A histidine stood where a helix of the target gave way to a loop, and the starting antibody was modelled reaching across both. The target was a DUF4810 domain-containing protein from Porphyromonas, or possibly one domain of it. All structures and binding effects here came from a prediction model, not from experiments.

Target sequence: MRHLYPVRGVLCALGALLLSSCATTPSLYGWGNYEATSYAVAKTPSEQNLQRLIQVYEELITHPKGTRQLPPPGICAEYGYLLIKQGKPEEGRKLLEREIALYPESSIFIQTLLKRLF

Starting antibody Fv: VH: EVQLVESGGGVVQPGRSLRLSCAASGFTFSDYGMHWVRQAPGKGPEWVAVIFANSDVTHSADSVKGRFTISRDNSFNTLYLQMNSLGPEDTAVYYCARNYGDYEESGNLEILDFWGQGTLVTVSS VL: QSVLTQPPSVSGAPGQRVTISCTGSSSNSGRILYVHWYQQLPGRAPKLLIFDNNKRPSGVPDRFSGSKSGTSASLAITGLQTEDEAYYYCQSLDPLDMEAVFGGGTKVTVL

Backbone model:
């Protein structure tokens, strides 16, 4: 995908000066299909819906959107917890610890969770 | 034209430190995540560390965690790698590389669209 | 740790098609979501050739193409030219530890 900033600049040059106050502000985080997919799992916890949620987690981790270019808060923790419940405790621990590294304000919650799970 | 120029490589004894620099030009440096990648002689590249755009968040490979620190100075368009406790396994050409895309269109943590020429670090007793 | 496996070498005559495979583990730890390819000419730094499995950066000829199926990805070079003789590396990101992982490289030889 090409960088679109030059196109946006060109579009602003002619009459968009009056619309500059209406320019969109980029979000800190992009959540992709997380809301719909997590809701589908909560409503119908099937293997298919769970695999779709895992794909969303991994997409958000590998291709994070938003101005911070980081996985959104909570995503590493949720995926880590899921991995532990699926019998992959070392991979899950890594993701829980990653959540603390990315969002230090989560430290008390995540360390409490780690004590319960390990 | 995007340019990345590494410097600071050399021959050092095990246990010593080096600081690498990467001078960037031809793009808005602060809008891009920046990486260090190393390549040992005869081997493929090995990712070392990233510093994300518009934040102080960094991430390093487990093989260098605690010994190497990536940093940037956006006012001088310069990326740094502080390398401590060097061992023979750290011998490589060190490249700085730009993360593809800025924050609005394509987020990613791994696509390296421009690389510098590299600087050689040799750790030899 | 995730591993990306490439053949050590492939060869072809000018004008022919060659392919380079890139295979990860079949488990979650080694799952390949997106594969990127780099060309490294002798004595040069790597250069991005293909990203996100099949996308070409501006300036890369369309005789280079990428594809992915499951845990395996492939780079194809059609109309092989002498200047294509280089090392080619695949690369992905392991989502579990957020580390970029490179393959060991494939030397393409033009006969």
């Amino acid at each position: 995908m090409r960088h679109l900033y030059p196109v946006r600049g060109v579009l602003c040059a002619l009459g968009a000066l009056l619309l500059s106050s209406c320019a969109t502000t980029p979000s800190l985080y992009g959540w992709g299909n997380y809301e719909a997919t997590s809701y589908a799992v909560a409503k119908t916890p099937s293997e298919q819906n769970l695999q779709r949620l895992i794909q969303v987690y991994e997409e958000l981790i590998t291709h994070p959107k938003g101005t911070r270019q980081l996985p959104p808060p909570g995503i590493c923790a949720e995926y880590g917890y899921l991995l532990i419940k699926q019998g992959k405790p070392e991979e899950g621990r890594k993701l829980l610890e990653r959540e603390i590294a990315l969002y230090p304000e989560s430290s008390i919650f995540i360390q409490t969770l780690l004590k319960r799970l390990f | 034209e995007v340019q990345l120029v590494e410097s600071g490589g050399g021959v050092v004894q095990p246990g010593r430190s080096l600081r690498l620099s990467c001078a960037a030009s031809g793009f808005t440096f602060s809008d891009y995540g920046m990486h260090w990648v190393r390549q040992a002689p005869g081997k493929g590249p090995e990712w070392v560390a990233v510093i994300f755009a518009n934040s102080d968040v960094t991430h390093s490979a487990d093989s260098v965690k605690g010994r190497f620190t990536i940093s940037r100075d956006n006012s001088f368009n310069t990326l740094y790698l502080q390398m401590n406790s060097l061992g023979p396994e750290d011998t490589a050409v060190y490249y700085c590389a730009r993360n593809y895309g800025d924050y609005e269109e394509s987020g990613n943590l791994e696509i390296l669209d421009f690389w510098g020429q590299g600087t050689l670090v040799t750790v030899s007793s | 740790q995730s591993v990306l496996t490439q053949p050590p070498s492939v060869s072809g005559a000018p004008g022919q098609r060659v392919t380079i495979s890139c295979t990860g583990s079949s488990s979650n730890s080694g799952r390949i979501l997106y594969v990127h390819w780099y060309q490294q000419l002798p004595g040069r730094a790597p250069k991005l050739l293909i990203f996100d499995n099949n996308k070409r950066p501006s300036g890369v000829p369309d005789r280079f193409s990428g594809s992915k199926s499951g845990t395996s990805a492939s780079l194809a070079i059609t109309g092989l030219q002498t200047e294509d003789e280089a090392y080619y590396y695949c690369q992905s990101l392991d989502p579990l530890d957020m580390e970029a992982v490179f393959g060991g490289g494939t030397k393409v030889t033009v006969l």

Numbering runs sequentially along each chain, without an antibody scheme. At the start, the light chain covered target helix residues E58, E59, I61 and T62 and extended to Y79, E91 and L95. The heavy chain lay along the target loop from H63 to L70, and both chains met target R98. Each round mutated the current lead and was judged against it.

Round 1 combined light Y34F with light P95T and gave a much poorer predicted binder. Light Y34 had hydrogen-bonded to target E59 and leaned on H63, while light P95 rested against target E58. Phenylalanine lacks the bonding hydroxyl, and threonine lacks proline's rigidity. Either loss could have mattered, but the mutant could not be placed reliably on the target. The starting design stayed.

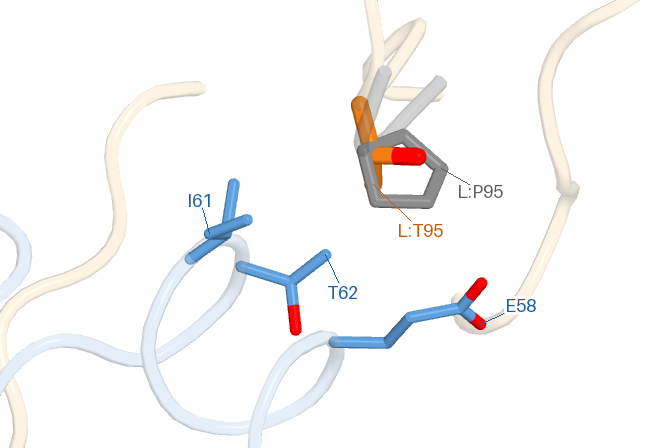
Light P95T beside target E58, I61 and T62, with the old side chain gray, the new one orange and target residues blue. Only one of the repeated predictions is pictured each time, with dashes for its possible hydrogen bonds; the text follows the consensus of the predictions, so the two can differ.

In round 2, light L96I was predicted to be helpful and became the current lead. The CDR-L3 leucine had nestled against target Y79, E91 and L95; isoleucine kept those neighbors and added K94. Branching closer to the backbone may have better suited a surface made of a ring, a leucine and the carbon stems of charged residues.

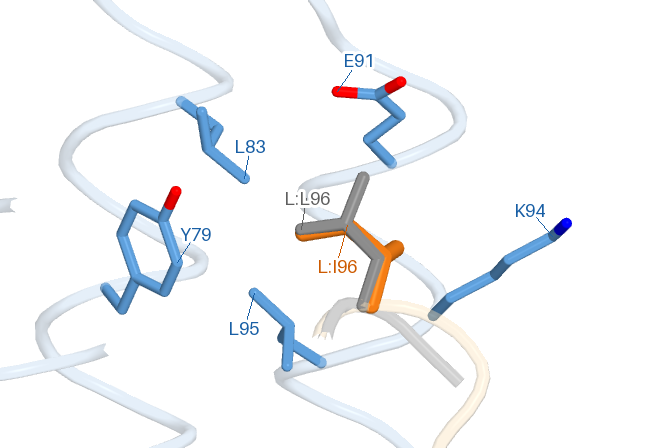
Light L96I among target Y79, L83, E91, K94 and L95.

Heavy L109G, in round 3, left predicted binding about the same and was not kept. This CDR-H3 leucine had touched target P64 and shared a backbone hydrogen bond with T62, whereas glycine only grazed them. A backbone bond to target P64 passed from heavy G107 to heavy N108, suggesting that the antibody loop could compensate.

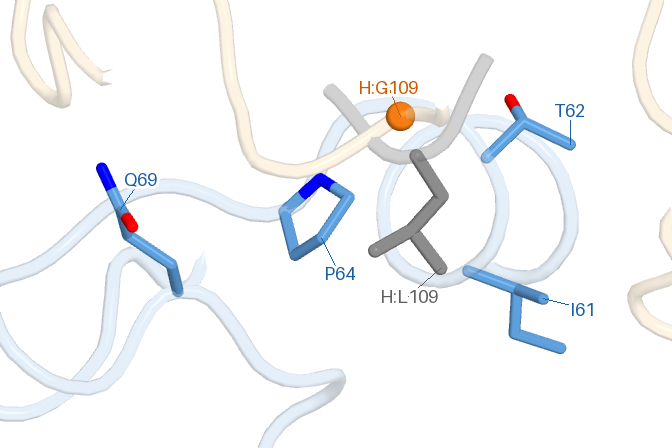
Heavy L109G near target I61, T62, P64 and Q69.

Round 4 paired heavy G101F with light L33K, making a better predicted binder, and both were carried forward. In CDR-H3, phenylalanine lay against target Q69, which glycine had hardly reached. In CDR-L1, lysine exchanged leucine's contact with target E58 for hydrogen bonds to the side chain and backbone of Q55. Added surface on the loop or a polar partner for the helix could each explain the gain.

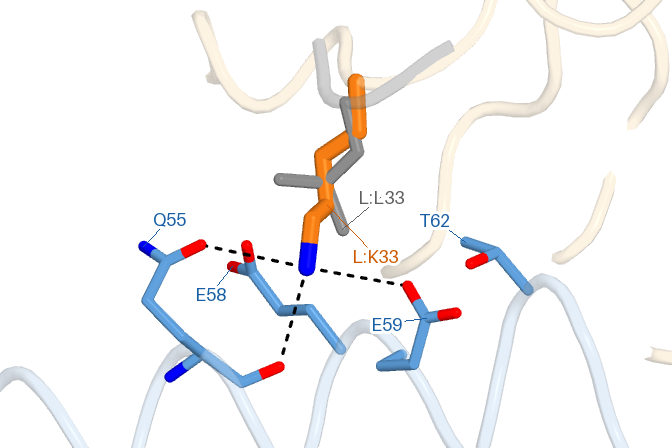
Light L33K alongside target Q55, E58, E59 and T62.

Round 5 tried heavy L109A, which was predicted to be harmless but no improvement, so the current lead stood. Alanine gave up the backbone bond to target T62 and the contact with P64, settling against H63 instead. Leucine's bulk appeared dispensable.

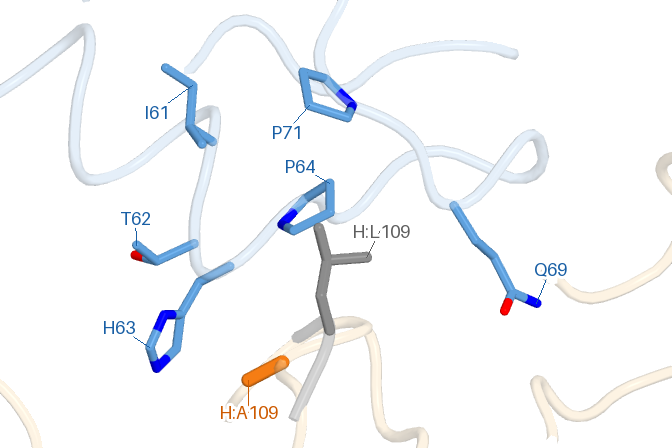
Heavy L109A with nearby target residues including T62, H63 and P64.

Heavy F52Y and heavy H59S arrived together in round 6, made little difference to predicted binding, and were set aside. Both sat in CDR-H2. Tyrosine preserved the ring contact with target L70, but serine lost histidine's hydrogen bond and contact with target R98. Light R31 also lost its salt bridge to target E58. A flat result like this could mean neutral mutations or opposing ones.

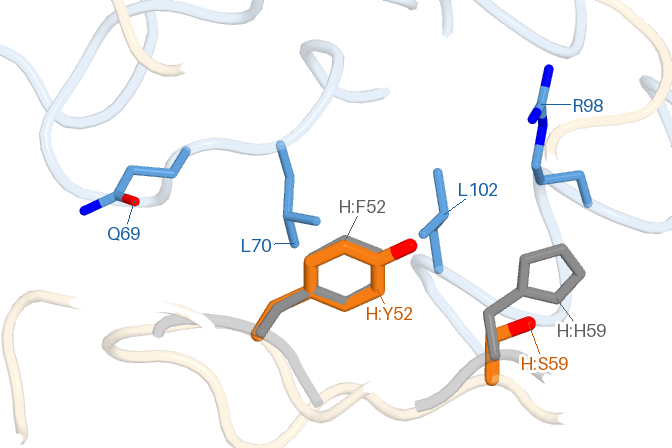
Heavy F52Y and H59S near target Q69, L70, R98 and L102.

With heavy A53S, round 7 produced a poorer predicted binder, which was dropped. The CDR-H2 alanine had brushed target R68 and Q69, while serine found no lasting partner. The antibody shifted, and the backbone hydrogen bond from heavy D31 to target Q69 disappeared. Even an added hydroxyl may have disturbed the fit against this loop.

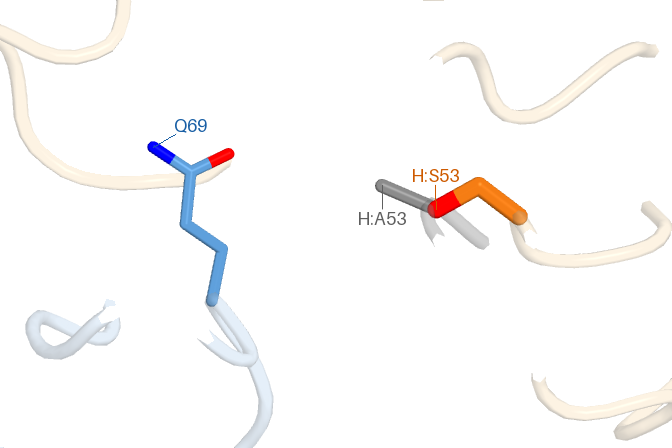
Heavy A53S next to target Q69.

Round 8 tested heavy F52Y alone; it was predicted to be helpful and joined the current lead. The ring still rested on target L70, and elsewhere heavy N108 gained a hydrogen bond to target H63. The new hydroxyl had no evident target partner, so the cause remained unclear. The comparison with round 6 did suggest that heavy H59S had cancelled this benefit, perhaps by releasing target R98.

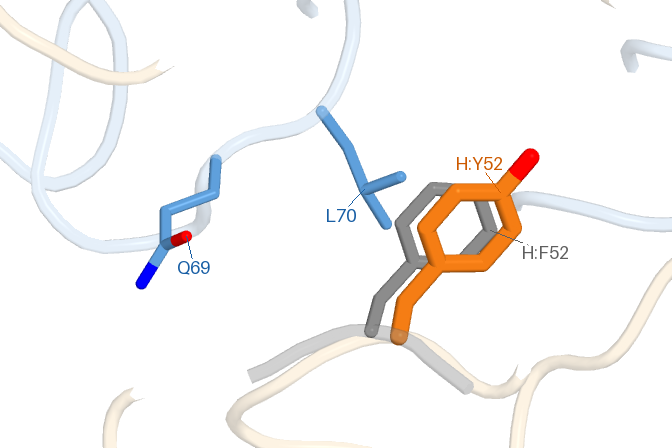
Heavy F52Y beside target Q69 and L70.

In round 9, heavy L109S yielded neither a better nor a poorer predicted binder and was not adopted. Like alanine, serine touched target H63 in place of leucine's contacts with T62 and P64. Heavy E105 and N108 gained backbone hydrogen bonds to target K65 and P64, respectively, again pointing to an adaptable loop.

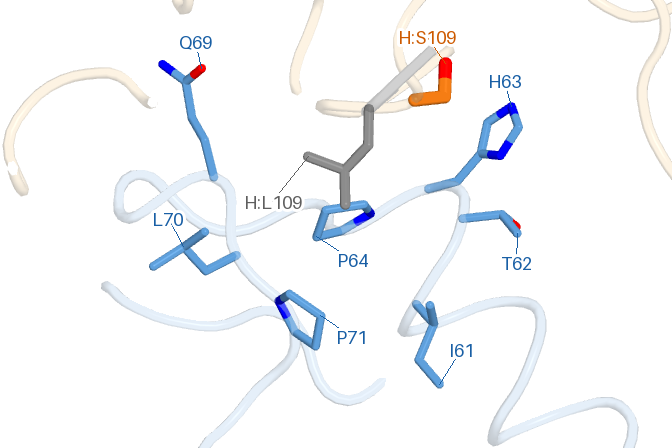
Heavy L109S amid target residues including T62, H63, P64 and Q69.

Heavy E105D followed in round 10 and was predicted to be neutral, leaving the current lead in place. The CDR-H3 glutamate had only skimmed target K65, and the shorter aspartate made no consistent contact. With the charge preserved, there was probably little to lose.

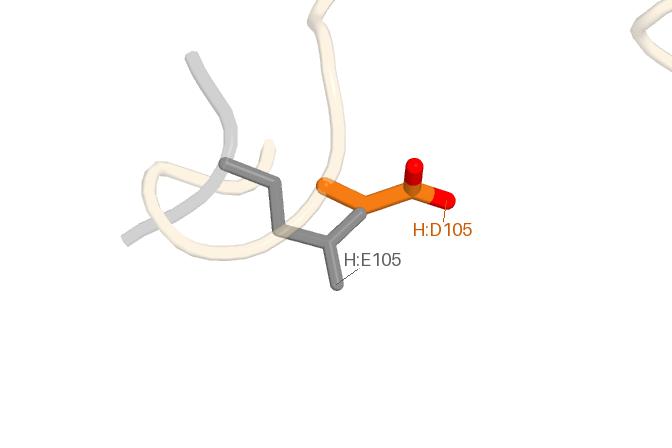
Heavy E105D, with no target residue close enough to be drawn.

Round 11 introduced heavy T58D and heavy G107Q, a pair predicted to be harmful and discarded. Heavy position 58, in CDR-H2, held no stable contact before or after. In CDR-H3, glutamine reached target Q69, whereas glycine had hovered by H63 and P64. The contacts did not explain the decline, though lost glycine flexibility or the added charge might.

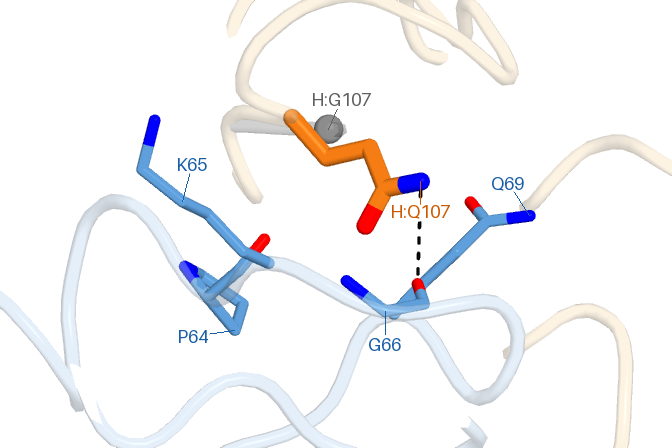
Heavy G107Q near target P64, K65, G66 and Q69.

Heavy F101P plus heavy L109G made round 12's design a far poorer predicted binder, and neither was retained. Proline scarcely reached target Q69, where the phenyl ring had rested. Glycine lost leucine's hold on target T62 and P64, and heavy N108 let go of target H63. Since heavy L109G had been harmless in an earlier lead, suspicion fell on proline, which also constrains the backbone, though the combination could have been responsible.

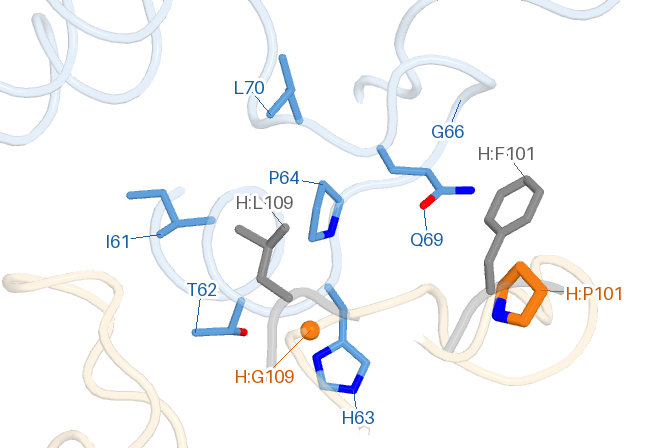
Heavy L109G and F101P with target residues including T62, H63, P64 and Q69.

For round 13, heavy E110F was predicted to be harmful and was left behind. This CDR-H3 glutamate had lightly touched target T62. Phenylalanine found no regular contact, and the antibody adopted a different pose, possibly because the old arrangement could not accommodate a large nonpolar ring there.

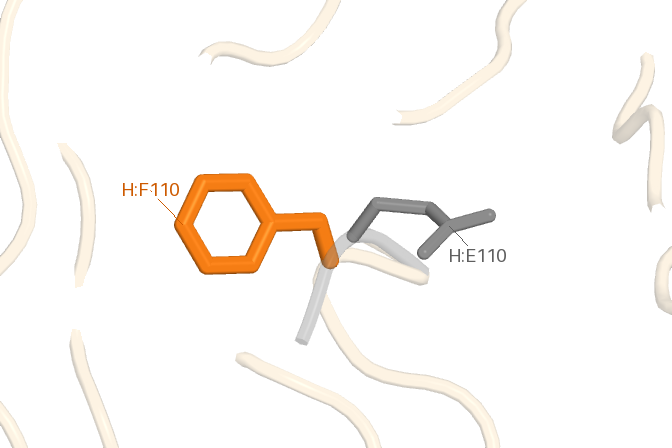
Heavy E110F, with the old binder laid onto the new pose and no target residue near enough to draw.

Round 14 brought light L93Y and a better predicted binder, which took over as the current lead. The CDR-L3 tyrosine sat against target T62, as leucine had. Around it, heavy E110 settled onto target T62 and H63, and light K33 formed a salt bridge with target E59. Light Y34 and D52 lost their respective hydrogen bonds to target E59 and H63. The larger ring may have helped by resettling its neighbors around the helix end.

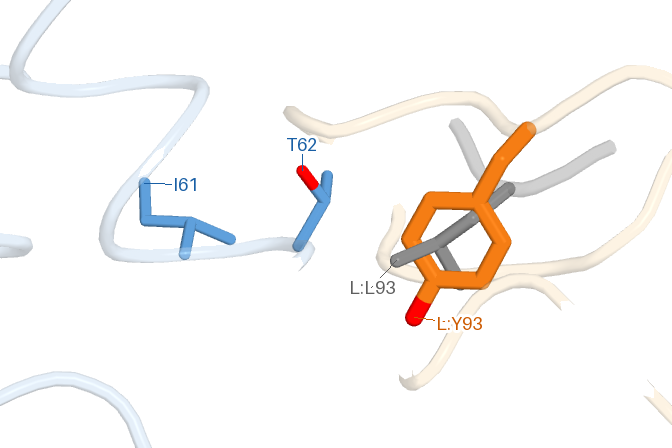
Light L93Y beside target I61 and T62.

In round 15, heavy Y103D and heavy E110N were together predicted to be helpful, and both were kept. Heavy position 103, in CDR-H3, had no persistent target contact just before or after the change. Asparagine replaced glutamate's contacts with target T62 and H63 with a hydrogen bond to the T62 backbone, while heavy E105 and N108 gained backbone bonds to the target loop. A short neutral amide suits an exposed backbone, but neither mutation was tested alone.

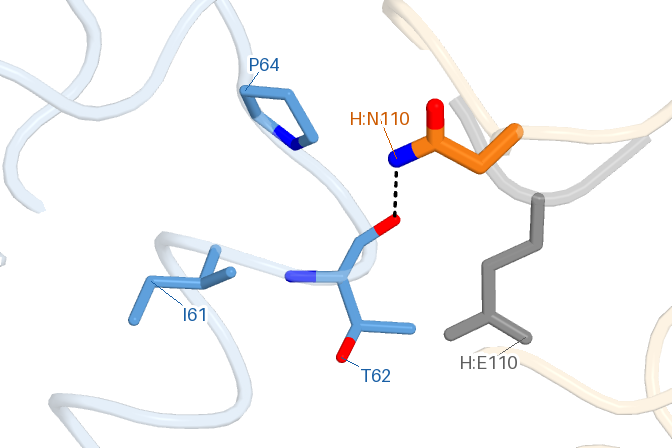
Heavy E110N near target I61, T62 and P64, with the old binder laid onto the new pose.

Round 16 coupled heavy V57E with light P95W, and the result, a much poorer predicted binder, was rejected. The CDR-H2 glutamate kept valine's contact with target L102 and added a salt bridge to R98. Tryptophan added target T62 to proline's contacts with E58 and I61. However, the pose moved, separating heavy H59 from target R98 and heavy Y52 from target L70. Attractive new contacts apparently came at the expense of established ones.

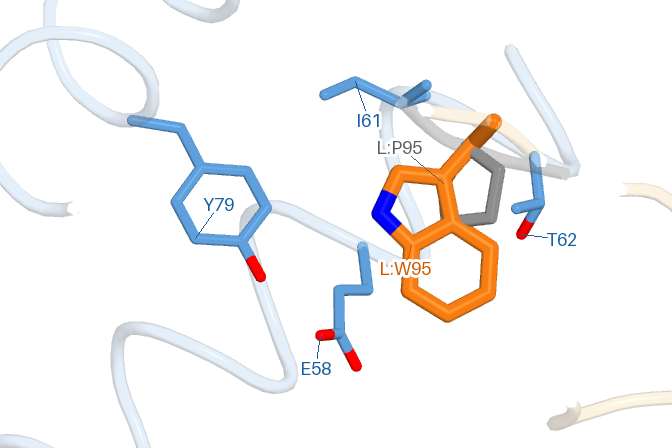
Light P95W among target E58, I61, T62 and Y79.

Light I96L, in round 17, restored the original leucine and was predicted to be very harmful, so isoleucine stayed. Leucine still met target Y79, E91 and L95 but lost K94, and heavy N108 lost its hydrogen bonds to target P64 and Q69. As in round 2, shape seemed to matter even between side chains of identical composition.

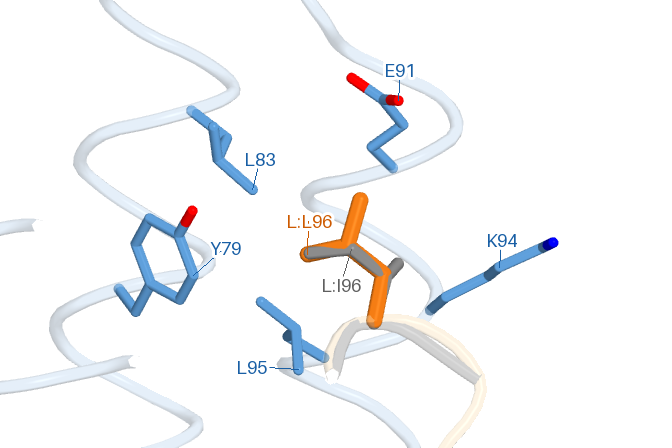
Light I96L among target Y79, L83, E91, K94 and L95.

The best design was therefore the one from round 15, a far better predicted binder than the start, with a confidently modelled interface. It carried heavy F52Y, G101F, Y103D and E110N, and light L33K, L93Y and L96I.

Final sequence: VH: EVQLVESGGGVVQPGRSLRLSCAASGFTFSDYGMHWVRQAPGKGPEWVAVIYANSDVTHSADSVKGRFTISRDNSFNTLYLQMNSLGPEDTAVYYCARNYFDDEESGNLNILDFWGQGTLVTVSS VL: QSVLTQPPSVSGAPGQRVTISCTGSSSNSGRIKYVHWYQQLPGRAPKLLIFDNNKRPSGVPDRFSGSKSGTSASLAITGLQTEDEAYYYCQSYDPIDMEAVFGGGTKVTVL

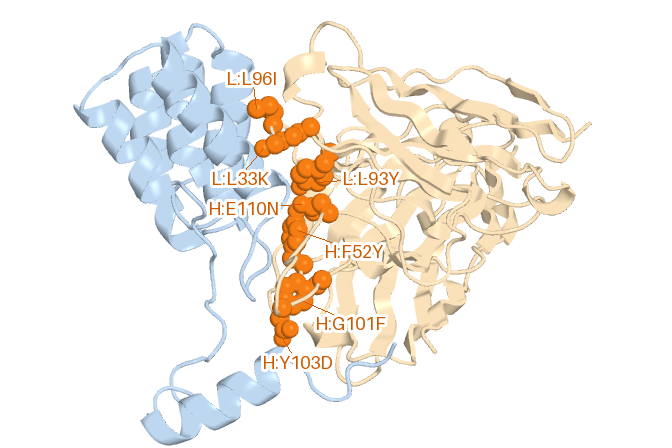
The final complex, with the target pale blue, the binder pale orange and side chains that differ from the start as orange spheres.

For this target, the predictions most clearly favored isoleucine at light 96 against target Y79, E91, K94 and L95, tyrosine at light 93 against target I61 and T62, and tyrosine at heavy 52 over target L70. Each was supported by a single mutation. Less directly, they favored histidine at heavy 59 for target R98, and positive light R31 and K33 facing the acidic target E58 and E59. Along the target loop and helix end, they favored a ring at heavy 101 beside target Q69 and a small amide at heavy 110 bonding to the target T62 backbone, although both arrived in pairs.

Heavy 109 tolerated smaller side chains when changed alone, and heavy 105 tolerated a shorter acid. The predictions argued against leucine at light 96, serine at heavy 53 and phenylalanine at heavy 110. Paired mutations also counselled caution in replacing light Y34 or P95, or heavy V57, F101 or G107. Overall, the predictions favored closely fitted side chains on the target's helices and backbone hydrogen bonds along its loop, added without pulling the heavy chain off target L70 and R98.